# Fitting a nanobody to the loops of a bacterial cupin

The target, a bacterial Cupin 2 conserved barrel domain-containing protein, presents a chemically mixed site. Aromatic rings and prolines lie among acidic and basic side chains, much of this on loops that also expose backbone. A binder must cover the nonpolar patches while finding partners for the polar groups it buries. Every structure and outcome here is computed, and however plausible an effect on binding seems, it remains unmeasured.

Target sequence: MNDEHQEPHVFRLLQGEALDIHRSSTGHVGRVFCGEGLEAVWVAKQQEVIDAAWFSQPTVDLLIILQGQLRVEFEQTHQESVVLEPGDLLVLPPHTQCRAYRWPRDRQEATIFLAVYPVRDEAPQPL

Starting nanobody: EVQLVESGGGLVQAGGSLRLSCVASGINIKKNRIAWYRQPPGNERDWVATIRKSRTRYADSVKGRFTVSRDNAKNTLYLQMNSLEPEDTATYYCWDNTFQIWGQGTLVTVSS

Backbone model:
């Protein structure tokens, strides 16, 4: 399926409808949309594993919780972790180092969220 | 199934060079943000370098010494590592940021 959409589409995200659904290190991931300078990714956290690294986007990153709970830890020690519930939106400023996982970690039900972020090219990194 | 497979690691003396490869299957790396991370013994995985389209970014500790590049025809990401130091000793991992998947890693040991 093309990454660009020419007409209205409905994605049933709680039914797992996404493009290119693949197994990830912590569950499953699917691309919902990519175009017009945006990428939207459906994420299902299904394992007890906490990622081995801290992650960030070079742009703003919006996490919209759809099912279950998501715990988000921040690398900066002065910033407390948060637990997000369905209907919550987390706005991550650019370069916010974090890691996110299903909460509680041993829950059977997957935590499902949508991540939305810009994907335009950035200026070259200064030497 | 998406799979990332790293290779090219080994033992090298300080000041030497290595080139790592990450061969991807099940995805087209041309569109995705793909990164190199490294995990020194007993430590967390640290970000090394990222490429998306024509844009690259590097951790300060490797700027000027490491170069990430990509061969879209071979669906392969490369990390050229020059002027290696013992502190570069780590297992190096390829990471696809879109599909959130790691490779299995390749060990680089830099002897003094």
């Amino acid at each position: 399926m093309n990454d660009e959409h020419q007409e209205p589409h409905v994605f049933r995200l709680l039914q797992g409808e996404a493009l290119d659904i693949h197994r990830s290190s912590t569950g499953h991931v699917g691309r919902v949309f990519c175009g017009e300078g945006l990428e939207a990714v459906w994420v299902a956290k299904q394992q007890e594993v906490i990622d081995a690294a801290w992650f960030s986007q070079p742009t703003v990153d919006l996490l919209i919780i759809l099912q279950g709970q998501l715990r988000v830890e921040f690398e900066q020690t002065h910033q407390e972790s948060v637990v997000l519930e369905p209907g919550d939106l987390l706005v991550l400023p650019p370069h916010t180092q974090c890691r996110a996982y299903r909460w509680p970690r041993d829950r059977q039900e997957a935590t499902i969220f949508l991540a939305v972020y810009p994907v335009r090219d950035e200026a070259p990194q200064p030497l | 199934e998406v799979q990332l497979v790293e290779s090219g690691g080994g033992l090298v003396q300080a000041g030497g060079s290595l080139r790592l490869s990450c061969v991807a299957s099940g995805i087209n790396i041309k569109k995705n943000r793909i990164a190199w991370y490294r995990q020194p013994p007993g430590n967390e995985r640290d970000w090394v370098a990222t490429i998306r389209k024509s844009r690259t970014r590097y951790a300060d500790s490797v700027k000027g010494r490491f170069t990430v590049s990509r061969d879209n025809a071979k669906n392969t990401l490369y990390l050229q590592m020059n002027s290696l130091e013992p502190e570069d000793t780590a297992t190096y991992y390829c990471w696809d940021n879109t599909f959130q998947i790691w490779g299995q890693g390749t060990l680089v040991t830099v002897s003094s």

Residues are numbered sequentially along each chain, not by an antibody scheme. Every swap is in the nanobody. Each mutant is built on and compared with the baseline, the best design so far, and replaces it only by coming out ahead.

## The CDR3 and CDR1 contacts

The CDR3 swap p.Gln100Ala comes out far behind in the prediction. Gln100 packs against target Val29 and shares a backbone hydrogen bond with target Ser25, whereas the mutant has no reliable docked position. Alanine could still make that bond, so the lost side-chain packing is the likelier cause.

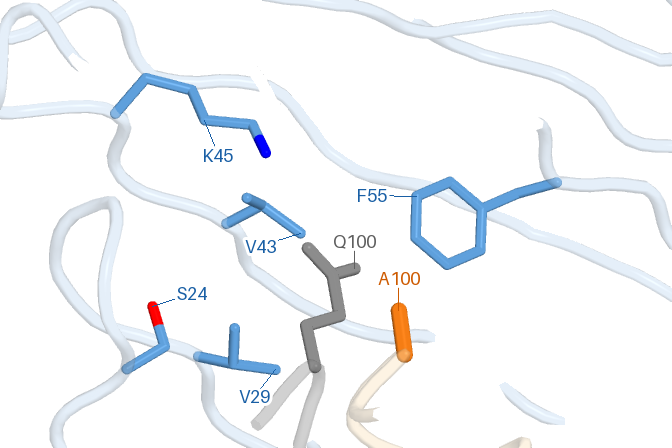
The p.Gln100Ala swap, with the old side chain gray, the new one orange and target Ser24, Val29, Val43, Lys45 and Phe55 blue. These views use one predicted model apiece and draw its polar contacts as dashes; some don't hold up in repeat predictions, and the text doesn't count them.

With p.Lys31Ser, in CDR1, the prediction is about level. Lys31 forms a salt bridge with target Asp3, and serine makes no lasting contact. The bridge seems to be worth little, as is common for ion pairs exposed to water. Lysine stays.

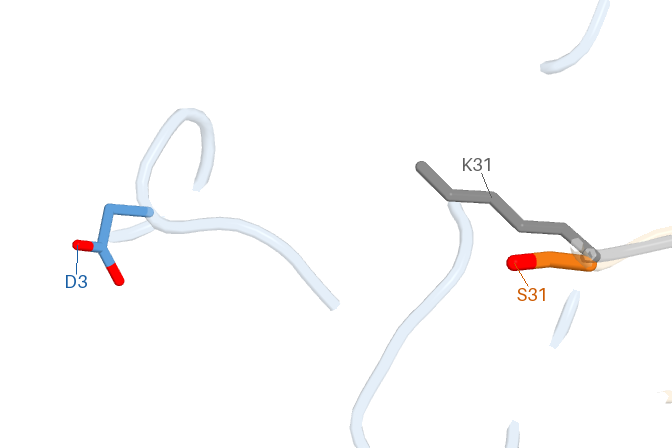
The p.Lys31Ser swap beside target Asp3.

Nearby, p.Arg33Val comes out ahead in the prediction and becomes the baseline. Valine gives up arginine's hydrogen bond to target Gln57 but still rests on target Pro58, a nonpolar ring suited to a small branched side chain. Elsewhere, binder Tyr37 gains a hydrogen bond to the backbone of target Trp54 and binder Arg57 meets target His95, while binder Arg52 loses its salt bridge to target Asp121. The benefit may lie in this wider resettling.

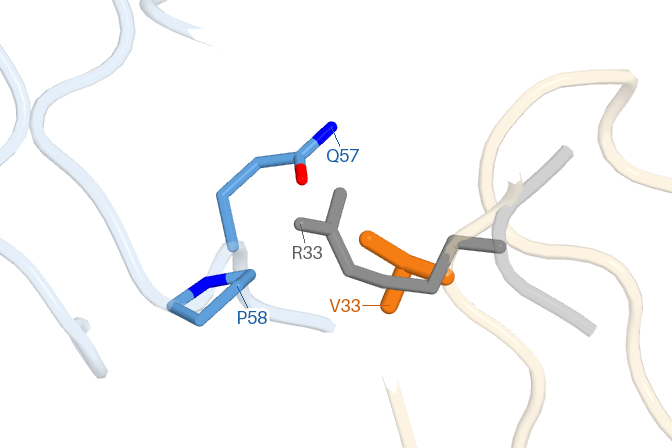
The p.Arg33Val swap beside target Gln57 and Pro58.

## CDR2 and the target's C-terminal loop

The swap p.Thr56Asn leaves the design far behind in the prediction, with no dependable binding geometry. Thr56 has no stable contact with the target, so the contacts offer no explanation. An effect on the shape of CDR2 is possible.

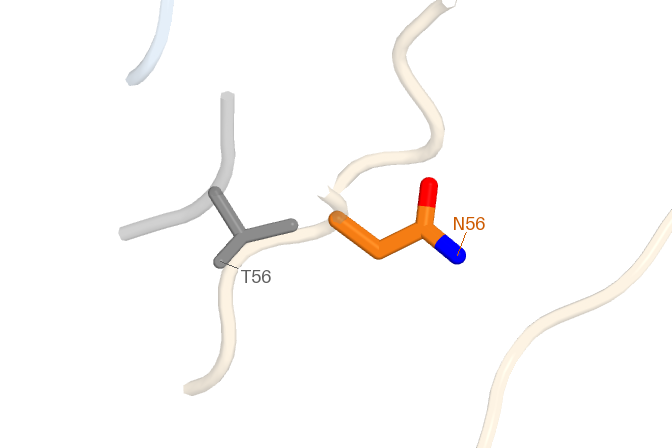
The p.Thr56Asn swap, with no target residue close enough to draw.

Reversing a charge with p.Arg52Asp also comes out far behind in the prediction. Arg52 lies against target Val119 and donates hydrogen bonds to the backbone of target Pro118 and Arg120. Aspartate is short and cannot donate to carbonyls. It settles against target Pro58 as the nanobody shifts, and binder Asn32 loses its hydrogen bond to target Arg31. In this baseline, the arginine appears to help hold the orientation.

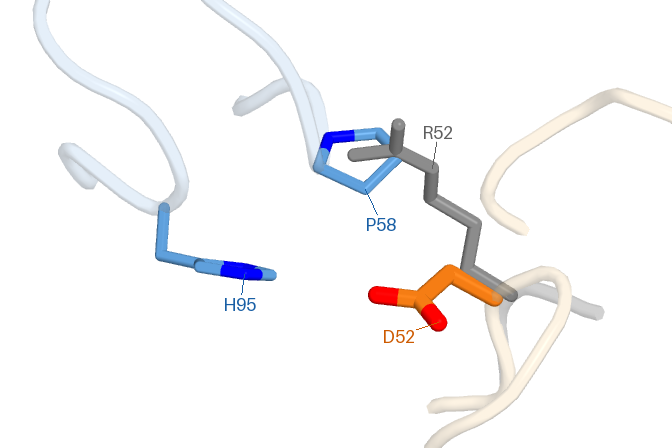
The p.Arg52Asp swap with target Pro58 and His95, the old binder laid onto the new pose.

Together, p.Ile34Met and p.Arg57Tyr fall behind in the prediction. Position 34, in CDR1, has no lasting target contact with either side chain. Tyr57 trades arginine's packing on target His95 for packing on target Pro58, which binder Val33 no longer touches. The ring may simply be replacing an existing contact, though the two swaps cannot be separated here.

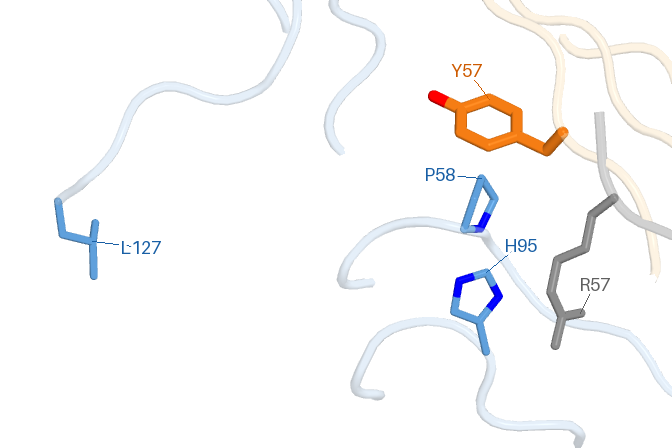
The p.Arg57Tyr swap with target Pro58, His95 and Leu127.

Combining p.Ile34Met with p.Arg52Asp puts the mutant far behind in the prediction. Met34 again stays clear of the target. Asp52 loses arginine's backbone hydrogen bonds, lies on target Pro58 and comes near the like charge of target Glu122. Methionine evidently does not make up for the charge reversal.

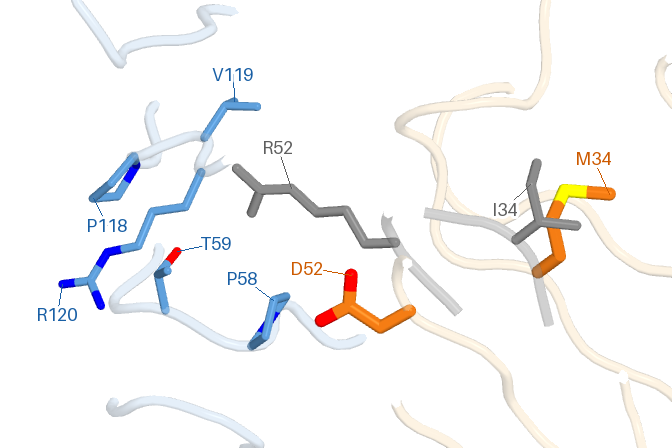
The p.Arg52Asp and p.Ile34Met swaps with target Pro58, Thr59, Pro118, Val119 and Arg120.

A mutant carrying p.Asn32Asp, p.Val33Pro, p.Tyr58Gln and p.Asn97Phe comes out behind in the prediction. Asp32 turns a hydrogen bond with target Arg31 into a salt bridge, but Pro33 loses the packing on target Pro58. In CDR3, Phe97 cannot keep asparagine's hydrogen bond to the backbone of target Ser56 and only grazes that loop. Binder position 58 has no firm contact before or after. The losses may outweigh the new ion pair, but no single swap can be blamed.

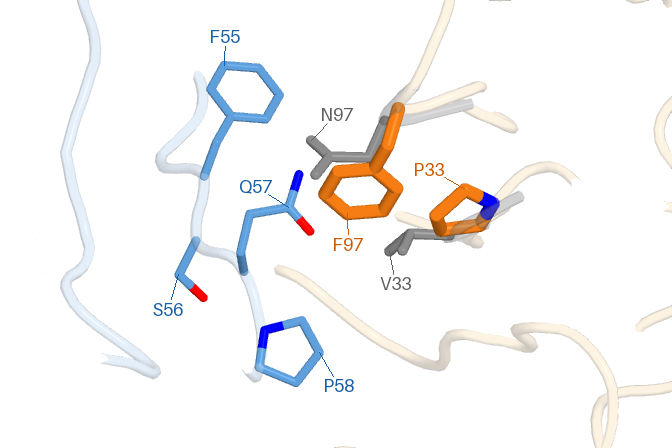
The p.Asn97Phe and p.Val33Pro swaps with target Phe55, Ser56, Gln57 and Pro58.

The prediction places the set p.Asn32Ser, p.Ser54Ile, p.Arg55Asn and p.Arg57Lys far behind, without a trustworthy complex. In the baseline, Asn32 bonds to target Arg31, Ser54 brushes target Glu122, Arg55 pairs with that glutamate and packs on target Gln125, and Arg57 rests on target His95. Removing the charge at 55 is one plausible cost among several.

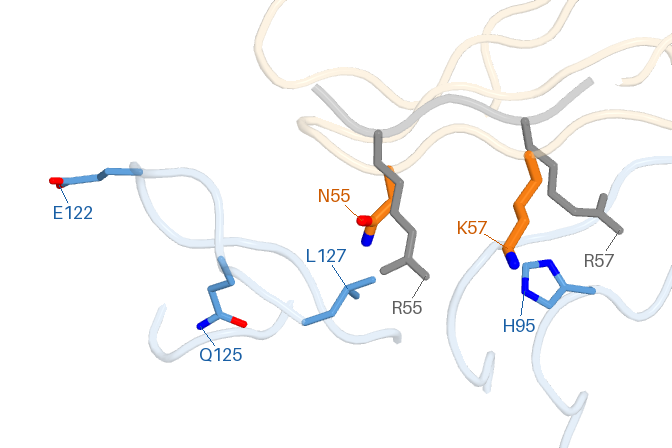
The p.Arg57Lys and p.Arg55Asn swaps with target His95, Glu122, Gln125 and Leu127.

On its own, p.Arg57Tyr comes out far behind in the prediction. Arginine's contact with target His95 gives way to no well-defined complex, so tyrosine by itself seems a poor substitute. The contacts do not show why the setback is smaller when Met34 accompanies it.

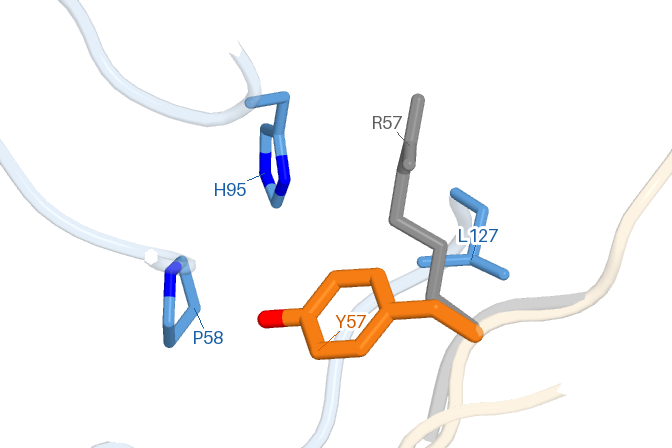
The p.Arg57Tyr swap with target Pro58, His95 and Leu127, the mutant laid onto the earlier design's pose.

A smaller side chain, from p.Arg57Ser, also lands far behind in the prediction. Serine leaves target His95 and only skims target Ala123 and Gln125. Binder Val33 moves from target Pro58 to Pro124, and binder Tyr37 loses its hold on target Trp54 and Phe55. Shortening this side chain appears to disturb contacts well beyond CDR2.

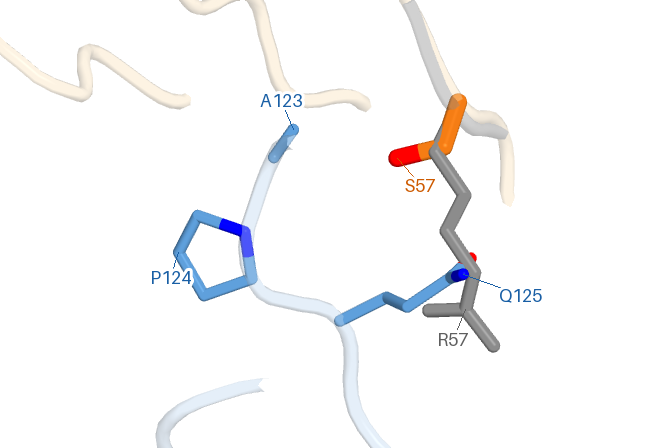
The p.Arg57Ser swap with target Ala123, Pro124 and Gln125, the old binder laid onto the new pose.

Pairing p.Arg57Tyr with p.Tyr58Trp sends the design far behind in the prediction. As with Tyr57 alone, the arginine that meets target His95 is gone and no convincing placement emerges. Binder Tyr58 has no regular target contact, and a larger ring there brings no rescue.

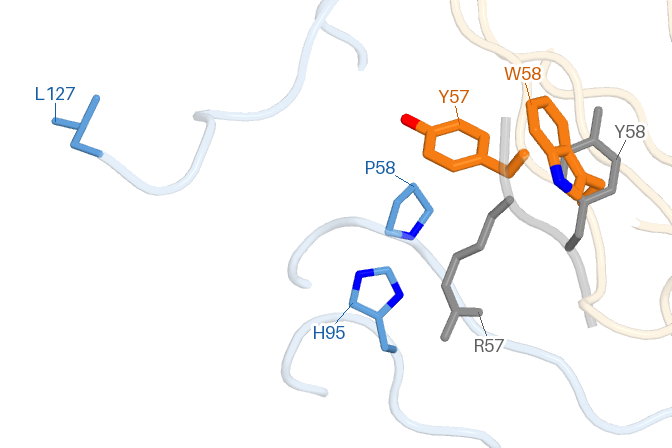
The p.Arg57Tyr and p.Tyr58Trp swaps with target Pro58, His95 and Leu127.

With p.Arg57Trp and p.Thr98Asn, the mutant is far behind in the prediction. The nanobody shifts, and Trp57 lies against target Glu122, Ala123 and Leu127 instead of His95. In CDR3, Thr98 lightly touches the target strands around Glu39, while Asn98 only brushes target His22. Binder Asn32 also loses target Arg31, so the new packing seems to come at the expense of established contacts.

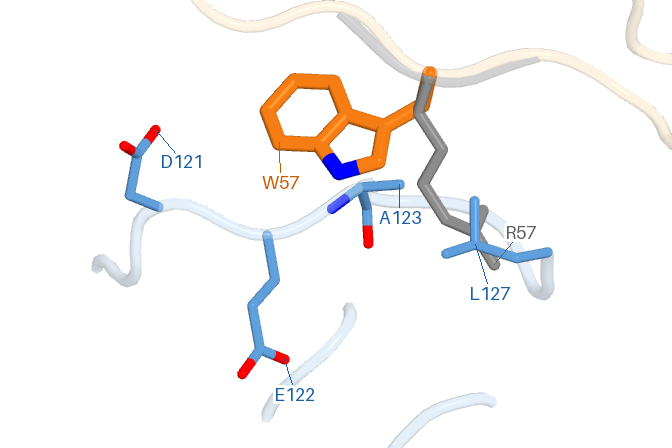
The p.Arg57Trp swap with target Asp121, Glu122, Ala123 and Leu127, the old binder laid onto the new pose.

The swaps p.Arg52Leu and p.Arg55Ser together come out far behind in the prediction. The backbone hydrogen bonds from Arg52 and the salt bridge from Arg55 to target Glu122 disappear. The nanobody moves, and both replacements merely graze the target between Asp121 and Ala123. This acidic stretch probably finds too little to pair with in leucine and serine.

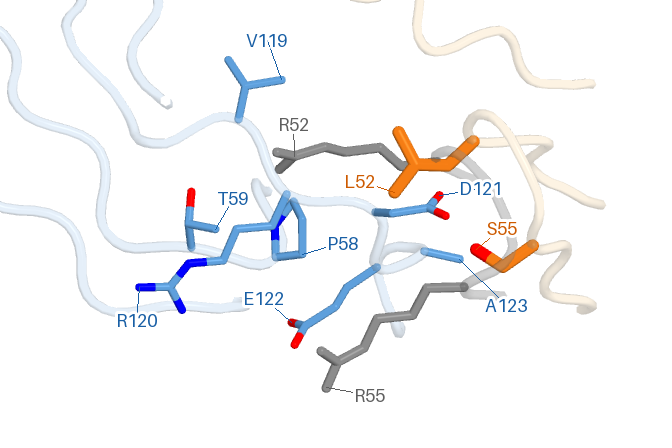
The p.Arg52Leu and p.Arg55Ser swaps with target Pro58, Thr59 and Val119 through Ala123.

Joining p.Arg52Asp to p.Arg57Tyr brings the mutant out ahead in the prediction, and both swaps enter the baseline. Asp52 exchanges arginine's backbone hydrogen bonds for a salt bridge with target Arg120. Tyr57 hydrogen-bonds to that same arginine, keeps the contact with target His95 and joins Asp52 on target Pro58. Binder Ser54 gains a bond to the backbone of target Ala123, although binder Arg55 now sits near the like charge of target Arg120.

Each swap alone is a large setback, so the gain belongs to the pair. A reasonable inference is that removing both positive charges admits the target's arginine, which the carboxylate and the phenol then hold together.

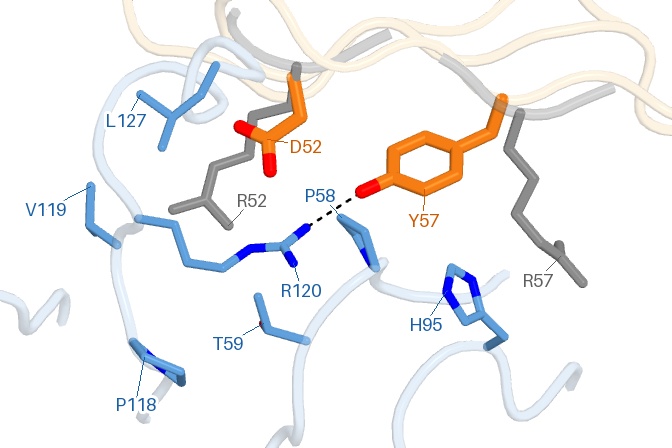
The p.Arg52Asp and p.Arg57Tyr swaps with target Pro58, Thr59, His95, Pro118, Val119, Arg120 and Leu127.

## The CDR3 face and its surroundings

In CDR3, p.Trp95Gly with p.Phe99His comes out far behind in the prediction, and the docking becomes uncertain. Trp95 packs on target Phe55, and Phe99 on target His22 and Arg31. Glycine removes one ring and histidine makes the other smaller and more polar. Lost nonpolar cover is a likely cause, though either swap could dominate.

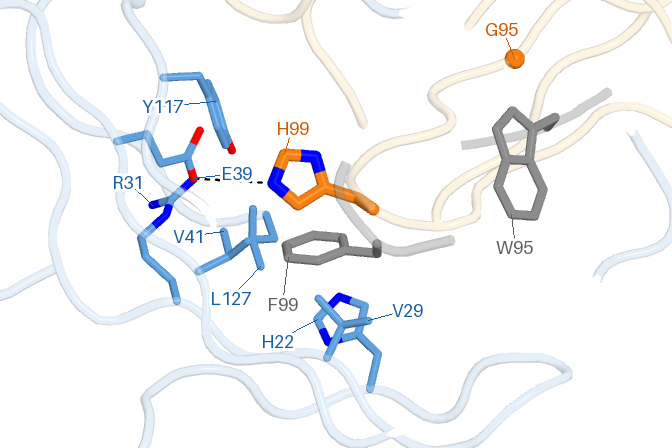
The p.Phe99His and p.Trp95Gly swaps with target His22, Val29, Arg31, Glu39, Val41, Tyr117 and Leu127.

The combination p.Gly26Phe, p.Ser54Thr, p.Asn97Ser and p.Ile101Leu falls far behind in the prediction, again without a credible complex. Gly26 and Ile101 only brush target His22 and Arg23, respectively. Ser54 hydrogen-bonds to target Glu122 and Ala123, and Asn97 to the backbone of target Ser56. Even conservative swaps might misalign those bonds, or replacing glycine might strain CDR1.

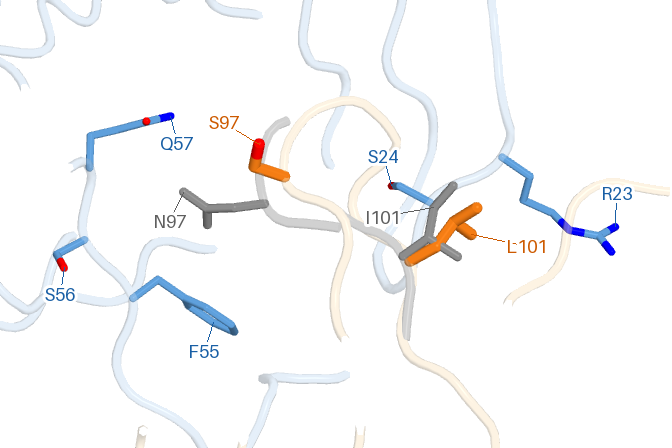
The p.Asn97Ser and p.Ile101Leu swaps with target Arg23, Ser24, Phe55, Ser56 and Gln57, the mutant laid onto the earlier design's pose.

## Where CDR1 and CDR2 meet the barrel

A mutant with p.Ile27Val, p.Val33Arg, p.Lys53Arg and p.Thr56Ile comes out ahead in the prediction, and all four swaps are kept. Where valine only packs on target Pro58, the restored Arg33 also packs on target Tyr117 and hydrogen-bonds to target Gln57, Thr59 and the backbone of Pro118. Lys53 makes only glancing contacts, but Arg53 lies along target Val119 and forms a salt bridge with target Glu39, despite the like charge of target Arg31 nearby. Val27 loses a faint contact with target His22, and Ile56 just reaches target Pro124.

The arginines are the likeliest contributors, though neither is tested alone. Arg33 does more here than in the starting design, perhaps because Arg52 no longer occupies the target backbone around Pro118.

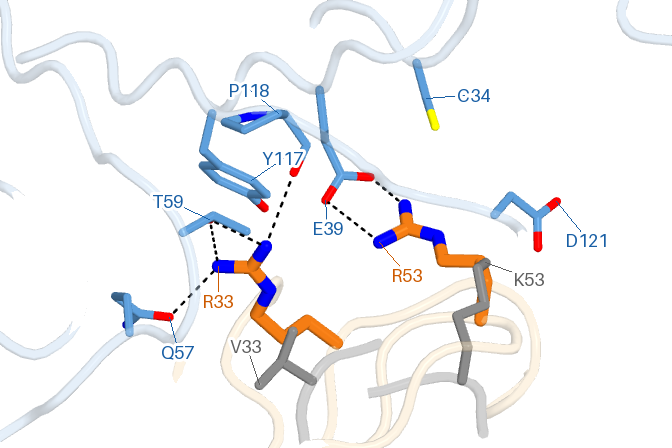
The p.Val33Arg and p.Lys53Arg swaps with target Cys34, Glu39, Gln57, Thr59, Tyr117, Pro118 and Asp121.

With p.Arg33Asn and p.Tyr57Pro, the design drops behind in the prediction. Asparagine only grazes target Gln57 and Pro58, apparently too short for arginine's network, and proline gives up tyrosine's packing on target Pro58. Both losses probably count, but their shares are unknown.

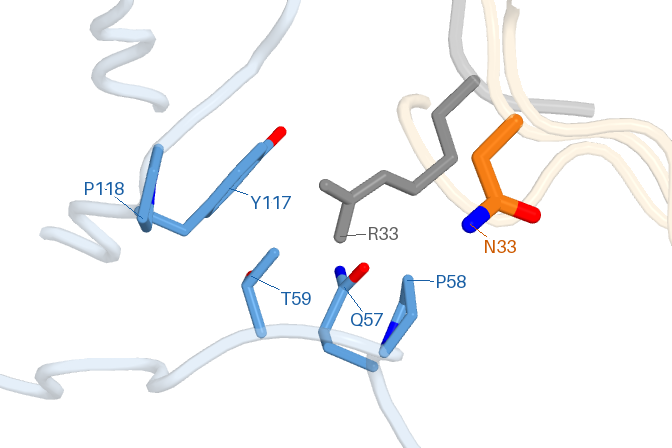
The p.Arg33Asn swap with target Gln57, Pro58, Thr59, Tyr117 and Pro118.

## The interface as a whole

The best design carries p.Ile27Val, p.Arg52Asp, p.Lys53Arg, p.Thr56Ile and p.Arg57Tyr, with position 33 back at arginine. It comes out far ahead of the starting nanobody in the prediction, with a confidently modelled interface.

Final nanobody: EVQLVESGGGLVQAGGSLRLSCVASGVNIKKNRIAWYRQPPGNERDWVATIDRSRIYYADSVKGRFTVSRDNAKNTLYLQMNSLEPEDTATYYCWDNTFQIWGQGTLVTVSS

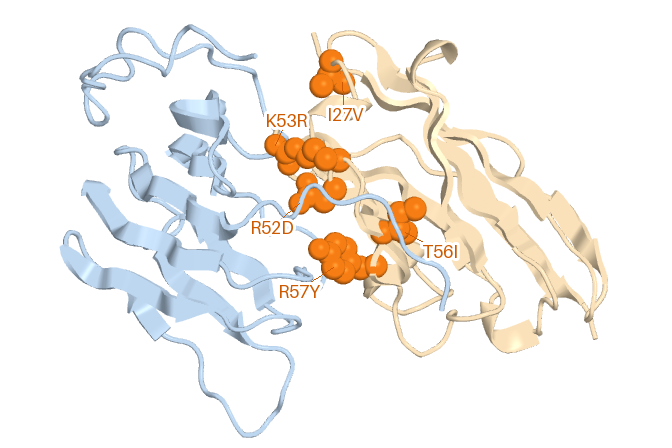
The whole final complex, with the target pale blue, the binder pale orange and side chains that differ from the start as orange spheres.

The predictions favor aromatic cover for target Phe55, supplied by binder Tyr37, Trp95 and Trp102, with binder Phe99 and Gln100 packed around target Val29. They favor hydrogen-bonding side chains at binder Asn32, Ser54 and Asn97, facing target Arg31, the Glu122–Ala123 backbone and Gln57, respectively. Long basic side chains suit binder positions 33 and 53 in the final setting, one reaching across target Pro58 to the Pro118 backbone and the other pairing with target Glu39.

At binder positions 52 and 57, the predictions favor aspartate and tyrosine introduced together. Their bonds to target Arg120 do not persist in the final model, where Tyr57 still packs on target Pro58, so their value may lie partly in the arrangement they allow. The charge at binder position 31 appears dispensable. The predictions weigh against changing only one of positions 52 and 57, trimming Gln100, placing asparagine at 56, or giving up the rings at 95 and 99 together.